Engineer: The target is glutamate 5-kinase from Acinetobacter sp. Ver3, possibly one domain of it: MKNKIQSKLAKALDSKLIDATHPFSCTRIISSGRWNPIAGQYENQETETYTGRGILFGNYLKDLSKPSDYLVDDCKSIVLQNEVTAEPKIGDVWGTPKGDFRVINVSPDAADATWLVQIRKVTV

The starting nanobody, numbered sequentially, is: QVQLQESGGGLVQAGDSLRLSCTTSGSTFSYFSMGWFRQAPGEEREFGASITSDGKTEYADSVKGRFTISRDNAKNTVYLQMNSLKAEDTAVYYCAATASRNLRSPLYYVYWGQGTQVTVSS

Backbone model:
């Protein structure tokens, strides 16, 4: 079940859904070393990176049930679990061709094939 | 997930041309933006050129008019054509990949090649 769902959706992302598909990349800071006030940066910072792609299914405006941490412009993204090397976490910032988005929530589907990710545009 | 490998570096004389290639492994090349960065000894990694997945290019002022970035999505390859090379172009050249729209900062690139040395003698 899980593998068939993932295979069919991946094929659709390469074809019929390609215009709705957005890539993302994320660098998560795992730990920061000591703050260096002369250099203006942390020393020995450790990071974890991951990439993936998601399908944008619009916003939450018409949903009968809103997520608990919700803003009107939050978007939904469906992500194949097998296409990412790390599980997205709340607080992660996704770099995309449309700008930066913060991960607000991550929920698996019933088959554990995808994540439904609530994302929020990071504004300058 | 994605591996990048540069090739085409070497020793050349000022005024010469050189073409770098960067091949990618993995099925997702076509939706990444790609960049070329360079790093001289003792200096920070410096933006050279970038190309979006749909082919839009951007160049650092120091190389504009002399360098041309291009991509061939069928071959999963990005190129850097470097013309009219100068001694100050001597560096290790890195290709990199990102999904971010921020293409000038190395901090937004998540996959990096190991680099290829370009040395321009005067």
């Amino acid at each position: 079940m899980k593998n068939k769902i993932q295979s069919k959706l991946a094929k659709a992302l390469d074809s019929k859904l390609i215009d709705a598909t957005h890539p993302f990349s994320c660098t998560r800071i795992i730990s920061s070393g000591r703050w260096n006030p002369i250099a203006g940066q942390y020393e020995n910072q450790e990071t974890e990176t991951y990439t993936g792609r998601g399908i944008l299914f619009g916003n939450y405006l018409k949903d009968l049930s809103k997520p608990s941490d919700y803003l009107v412009d939050d978007c939904k993204s469906i992500v194949l679990q097998n296409e990412v090397t790390a599980e997205p976490k709340i607080g992660d910032v996704w770099g995309t061709p449309k700008g930066d988005f913060r991960v607000i929530n991550v929920s698996p589907d019933a088959a554990d094939a995808t994540w439904l990710v609530q994302i929020r545009k990071v504004t300058v | 997930q994605v591996q990048l490998q540069e090739s085409g570096g070497g020793l050349v004389q000022a005024g010469d041309s050189l073409r770098l290639s960067c091949t990618t492994s993995g099925s997702t090349f076509s939706y990444f933006s790609m960049g070329w960065f360079r790093q001289a000894p003792g200096e920070e990694r410096e933006f050279g050129a970038s190309i979006t997945s749909d082919g839009k290019t951007e160049y650092a002022d120091s190389v504009k008019g002399r360098f041309t970035i291009s991509r061939d999505n069928a071959k999963n390859t990005v190129y850097l054509q470097m013309n009219s090379l100068k001694a100050e172009d001597t560096a290790v050249y890195y290709c990199a990949a990102t999904a971010s729209r921020n293409l000038r900062s190395p901090l937004y690139y998540v996959y990096w090649g190991q680099g290829t040395q370009v040395t321009v003698s005067s």

Analyst: All structures and substitution effects here are computed predictions, not measurements.

Engineer: What happens with binder Tyr31 to Trp, Thr98 to Met and Tyr108 to Ala?

Analyst: A large loss is predicted. Originally, Tyr31 rests against target Pro23 and Arg53, while Thr98 hydrogen-bonds to target Ser25, which Tyr108 grazes. Losing the threonine hydroxyl may matter, but the candidate has no reliable placement. The starting design remains the current lead.

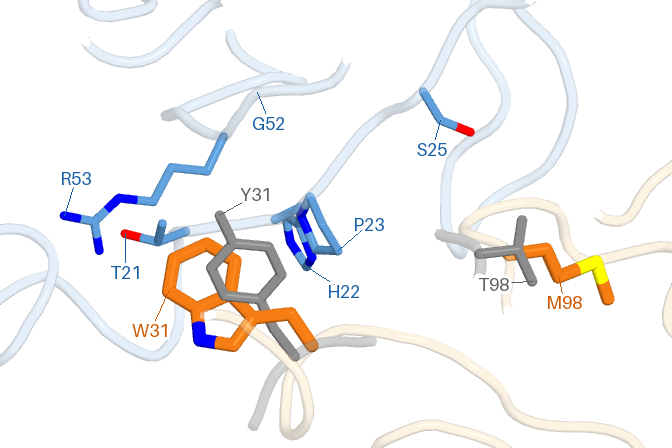
Tyr31 to Trp and Thr98 to Met, old side chains gray and new orange, with target residues including Pro23, Ser25 and Arg53 in blue. In every panel, a dashed line is a polar contact in that particular model; the text goes by what most predictions agree on, which may be fewer bonds.

Engineer: And Thr28 to Arg, Ser100 to Gly and Asn102 to Arg?

Analyst: These are predicted to improve binding, giving a new current lead. Two previously idle positions form salt bridges: Arg28 in CDR1 with target Glu83, and Arg102 in CDR3 with target Asp100. Gly100 gives up serine's packing against target Gly95. Charge pairing plausibly helps, though no substitution is isolated.

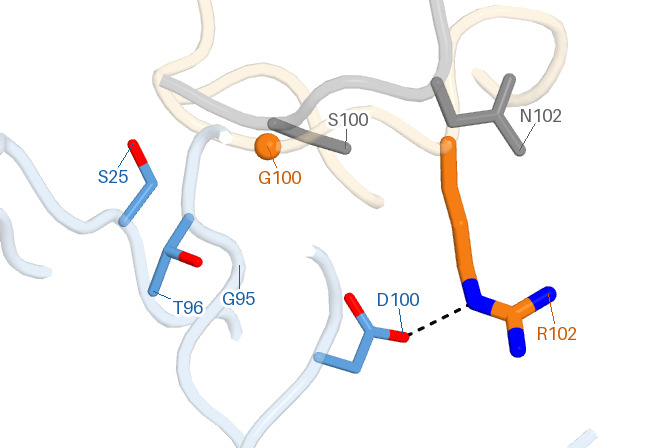
Ser100 to Gly and Asn102 to Arg beside target Gly95 and Asp100.

Engineer: What about Arg102 to Gly with Leu107 to Gly?

Analyst: The pair is predicted to be strongly deleterious, leaving the docking uncertain. Glycines can supply neither the salt bridge to target Asp100 nor leucine's packing against target Thr27, and may loosen CDR3.

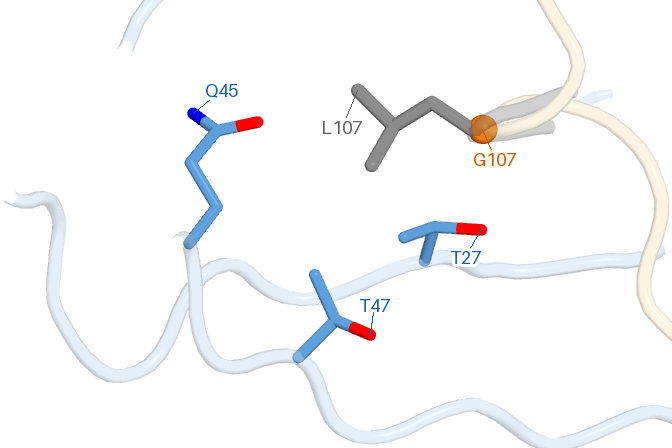
Leu107 to Gly, overlaid on the earlier pose, near target Thr27.

Engineer: Gly100 to Asp, Arg102 to Thr and Val110 to Leu?

Analyst: A large predicted loss, without a dependable complex. The loop loses a positive charge and gains a negative one near target Asp100. Leucine might also crowd valine's place against target Ser25, Thr49 and Thr51.

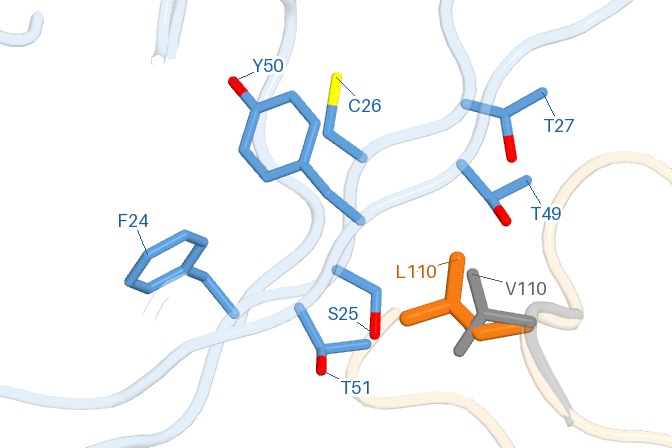
Val110 to Leu on the earlier pose, with target Ser25, Thr49 and Thr51.

Engineer: How do Arg101 to Ala and Ser105 to Arg fare?

Analyst: They are predicted to impair binding. Ala101 gains a backbone hydrogen bond with target Thr96 but loses arginine's packing against target Pro97, perhaps a poor trade. Binder position 105 makes no lasting contact either way.

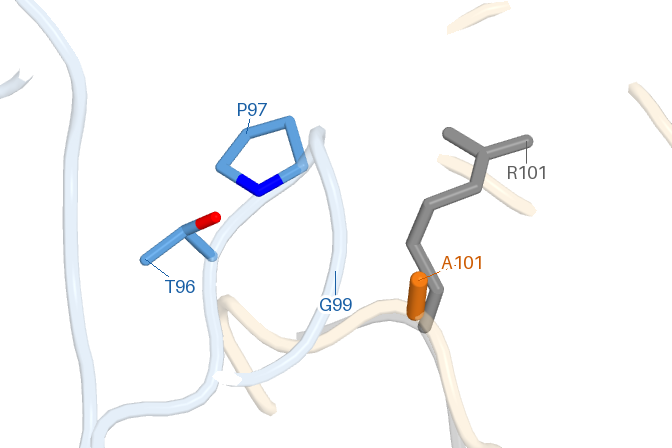
Arg101 to Ala beside target Thr96 and Pro97.

Engineer: Arg28 to Trp, Tyr31 to Gln and Val110 to Thr?

Analyst: The prediction is a loss. Trp28 lies against target Pro23 and Arg53, while Gln31 and Thr110 hydrogen-bond to the target's Thr21 backbone and Ser25, respectively. These additions may not repay losing the tyrosine ring and the salt bridge to target Glu83.

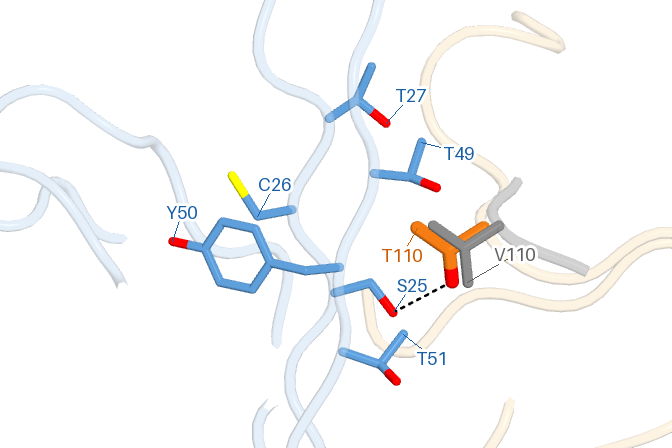
Val110 to Thr among target Ser25, Thr49 and Thr51.

Engineer: What of Arg101 to Ser with Arg102 to His?

Analyst: Binding is predicted to suffer greatly, and no clear arrangement emerges. Serine offers less surface to target Pro97, and histidine, shorter and mostly uncharged, probably cannot maintain the salt bridge to target Asp100.

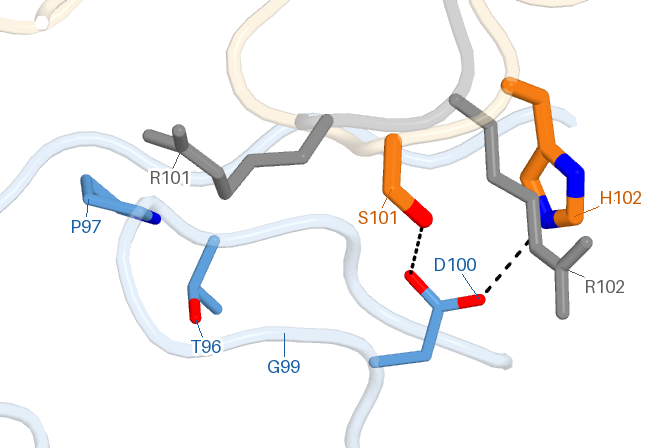
Arg101 to Ser and Arg102 to His near target Pro97 and Asp100.

Engineer: Ala99 to Ser and Arg102 to Asn?

Analyst: Again a large predicted loss, with placement unresolved. Serine brings a hydroxyl to alanine's contact with target Pro23 and Phe24, and asparagine removes the charge facing target Asp100. Either could be responsible.

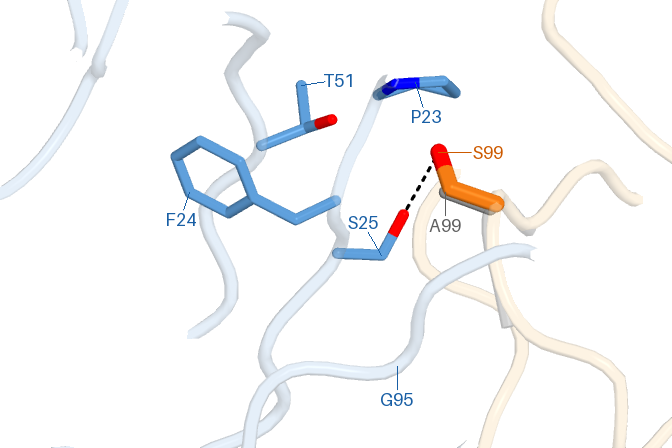
Ala99 to Ser beside target Pro23, Phe24 and Ser25.

Engineer: Tyr31 to Arg, Arg102 to Tyr and Tyr108 to Phe?

Analyst: This candidate is predicted to be highly deleterious and has no trustworthy pose. Arg31 may repel target Arg53, and Tyr102 cannot form a salt bridge with target Asp100. Tyr108 only brushes target Thr27 in the current lead.

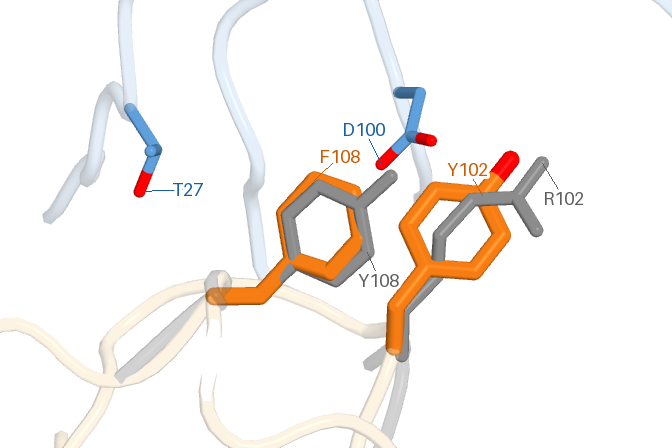
Arg102 to Tyr and Tyr108 to Phe on the earlier pose, with target Thr27 and Asp100.

Engineer: How about Ala99 to Gln and Leu107 to Gln?

Analyst: They are predicted to impair binding severely. The new contacts are uncertain, but both replace nonpolar packing, against target Pro23 and Phe24 and against target Thr27, with amides that may be costly to bury.

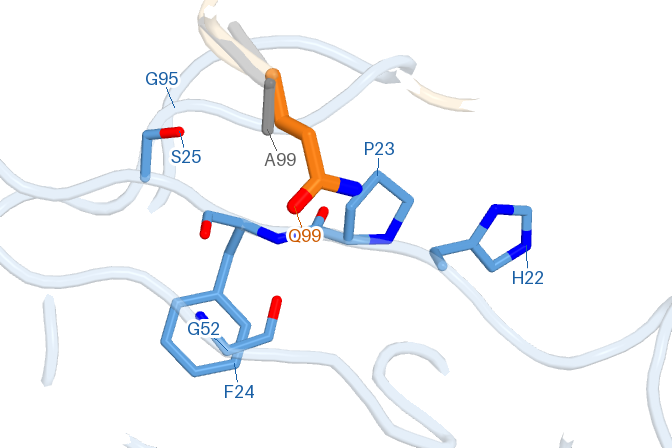
Ala99 to Gln, overlaid on the earlier pose, near target Pro23 and Phe24.

Engineer: And Tyr31 to Phe with Ala99 to Leu?

Analyst: A predicted gain, and this becomes the current lead. Phe31 leaves target Arg53 to contact His22, Pro23 and Pro97. Leu99 loses a backbone hydrogen bond to target Ser25 but spans from the target's Pro23 and Phe24 to Gly95, Thr96 and Pro97. Binder Gly100 gains a backbone bond with target Thr96. Together, the nonpolar side chains seem to fill this patch better.

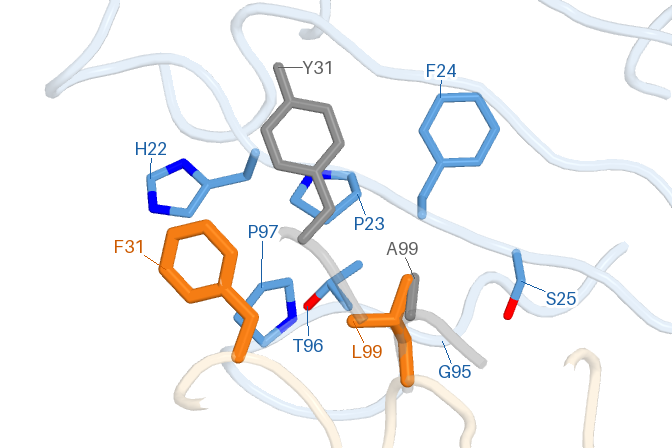
Ala99 to Leu and Tyr31 to Phe with target His22, Pro23, Phe24 and Pro97.

Engineer: Arg28 to Lys, Thr98 to Tyr and Tyr108 to His?

Analyst: The predicted loss is large. Lys28 drops arginine's hydrogen bond to the target's Thr21 backbone, and His108 retains little contact with target Thr27. Tyr98 reaches target Gly95 and Asp100 but may displace its neighbours: Leu99 loses target Gly95 and Pro97, and Gly100 loses its backbone bond.

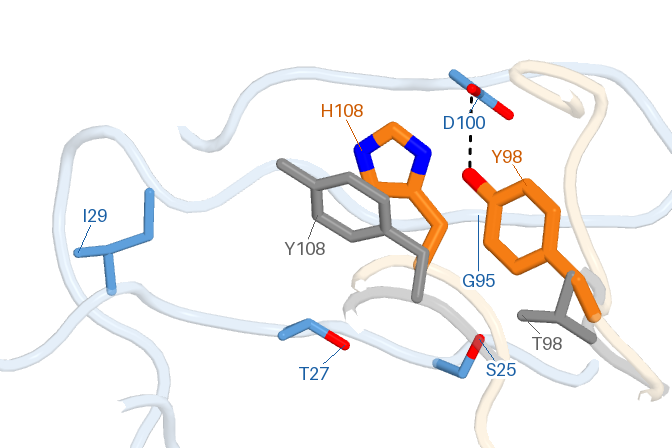
Thr98 to Tyr and Tyr108 to His near target Thr27, Gly95 and Asp100.

Engineer: What do Tyr108 to Gly and Val110 to Ala do?

Analyst: They are predicted to be strongly deleterious, with no settled binding mode. Tyr108 leans on target Thr27, and Val110 skims target Ser25, Thr49 and Thr51, so shrinking both probably removes support along these strands.

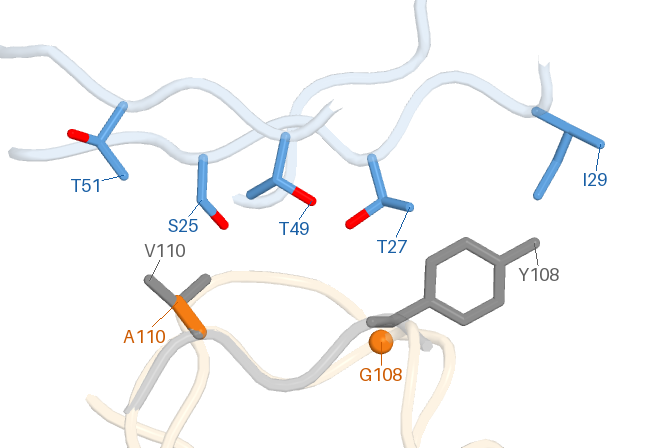
Val110 to Ala and Tyr108 to Gly on the earlier pose, with target Thr27 and Thr51.

Engineer: Gly100 to Arg and Leu107 to Ser?

Analyst: A large loss is expected, and the geometry is unreliable. Arginine may not fit where glycine's backbone pairs with target Thr96, while serine is probably too small to replace leucine against target Gln45 and Thr47.

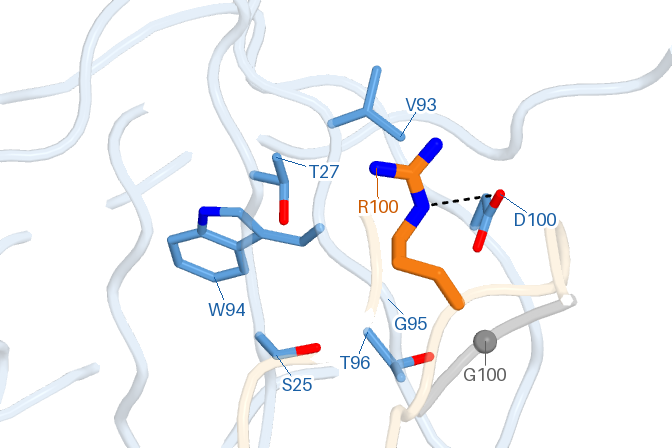
Gly100 to Arg beside target Gly95 and Thr96.

Engineer: Phe31 to Asp, Arg101 to Ala and Leu107 to Glu?

Analyst: These are predicted to impair binding sharply, yielding no credible complex. Acids replace nonpolar groups against target Pro23, Pro97 and Thr47, where shedding water is probably costly. Alanine also removes the side chain lying against target Gly99.

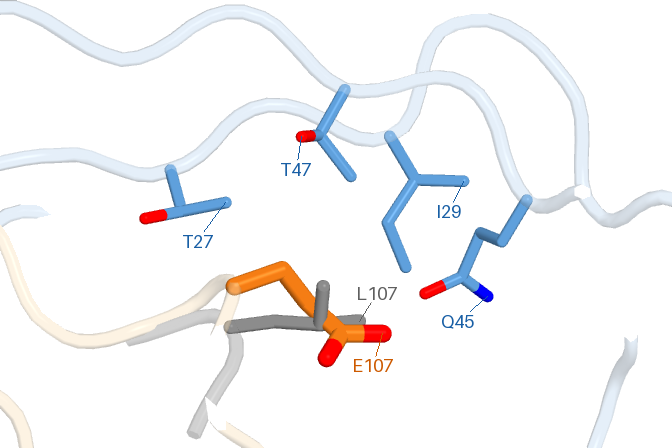
Leu107 to Glu near target Thr27, Gln45 and Thr47.

Engineer: What about Phe31 to Tyr with Leu107 to Gly?

Analyst: A large predicted loss, with uncertain docking. Earlier leads tolerate Tyr31, so suspicion falls on losing leucine's packing against target Gln45 and Thr47, although tyrosine might fit less well alongside Leu99.

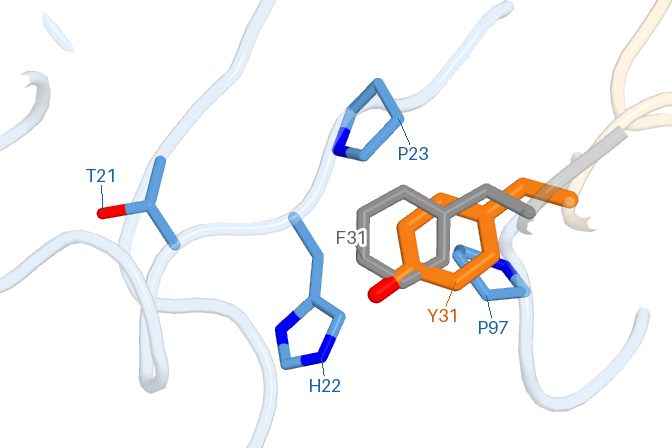
Phe31 to Tyr beside target His22, Pro23 and Pro97.

Engineer: Leu103 to Thr and Leu107 to Val?

Analyst: The pair is predicted to be beneficial and joins the current lead. Val107 keeps the backbone hydrogen bond to target Thr27 and packing against target Thr47, while trading side-chain contact with target Gln45 for Thr27. Its compact branch may suit these threonines. Binder position 103 stays without steady contact, so contacts cannot explain any contribution there.

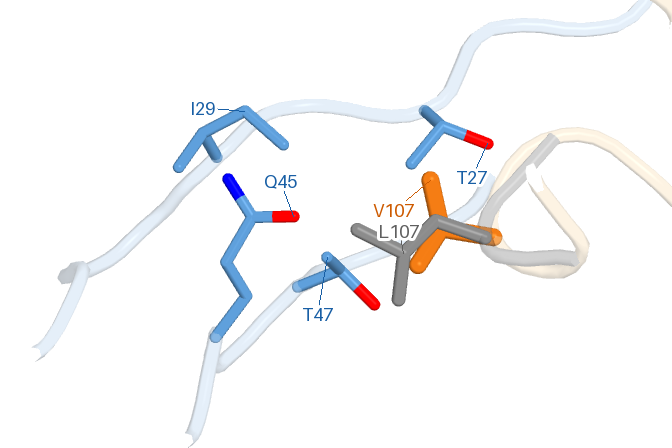
Leu107 to Val with target Thr27, Gln45 and Thr47.

Engineer: And Arg28 to Thr with Arg102 to Leu?

Analyst: They are predicted to be deleterious. Thr28 loses faint contacts with target Ile18 and Thr21. Leu102 touches target Val124, which probably cannot replace arginine's salt bridge to target Asp100 and hydrogen bond to the target's Val93 backbone.

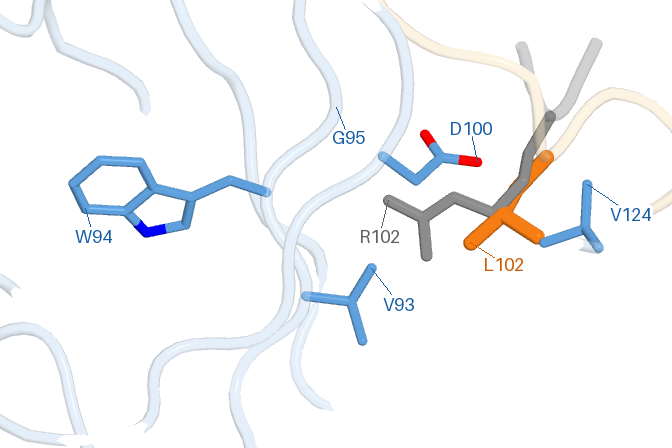
Arg102 to Leu near target Val93, Asp100 and Val124.

Engineer: Which design is best overall?

Analyst: The one carrying Arg28, Phe31, Leu99, Gly100, Arg102, Thr103 and Val107, a large predicted gain over the start: QVQLQESGGGLVQAGDSLRLSCTTSGSRFSFFSMGWFRQAPGEEREFGASITSDGKTEYADSVKGRFTISRDNAKNTVYLQMNSLKAEDTAVYYCAATLGRRTRSPVYYVYWGQGTQVTVSS

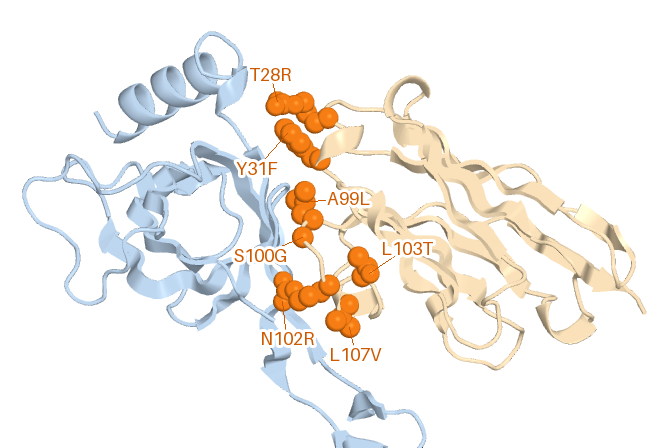
The final complex, target pale blue and binder pale orange, with side chains differing from the start as orange spheres.

Engineer: What does this target want from a binder?

Analyst: The predictions favor an interface carried mainly by CDR3, though grouped substitutions leave individual credit uncertain. Nonpolar Phe31 and Leu99 cover target Pro23 and Pro97. Tiny Gly100 pairs its backbone with target Thr96, long Arg101 reaches target Pro97 and Gly99, and positive Arg102 meets target Asp100. Compact Val107 and Val110, with aromatic Tyr108, cover the target's Thr27, Thr47 and Thr51.

On the binder, the predictions disfavor polar replacements at 31, 99 and 107, bulk at 98 or 100, and stripping side chains from 107, 108 and 110. Every candidate that gives up Arg101 or Arg102 is also a predicted loss.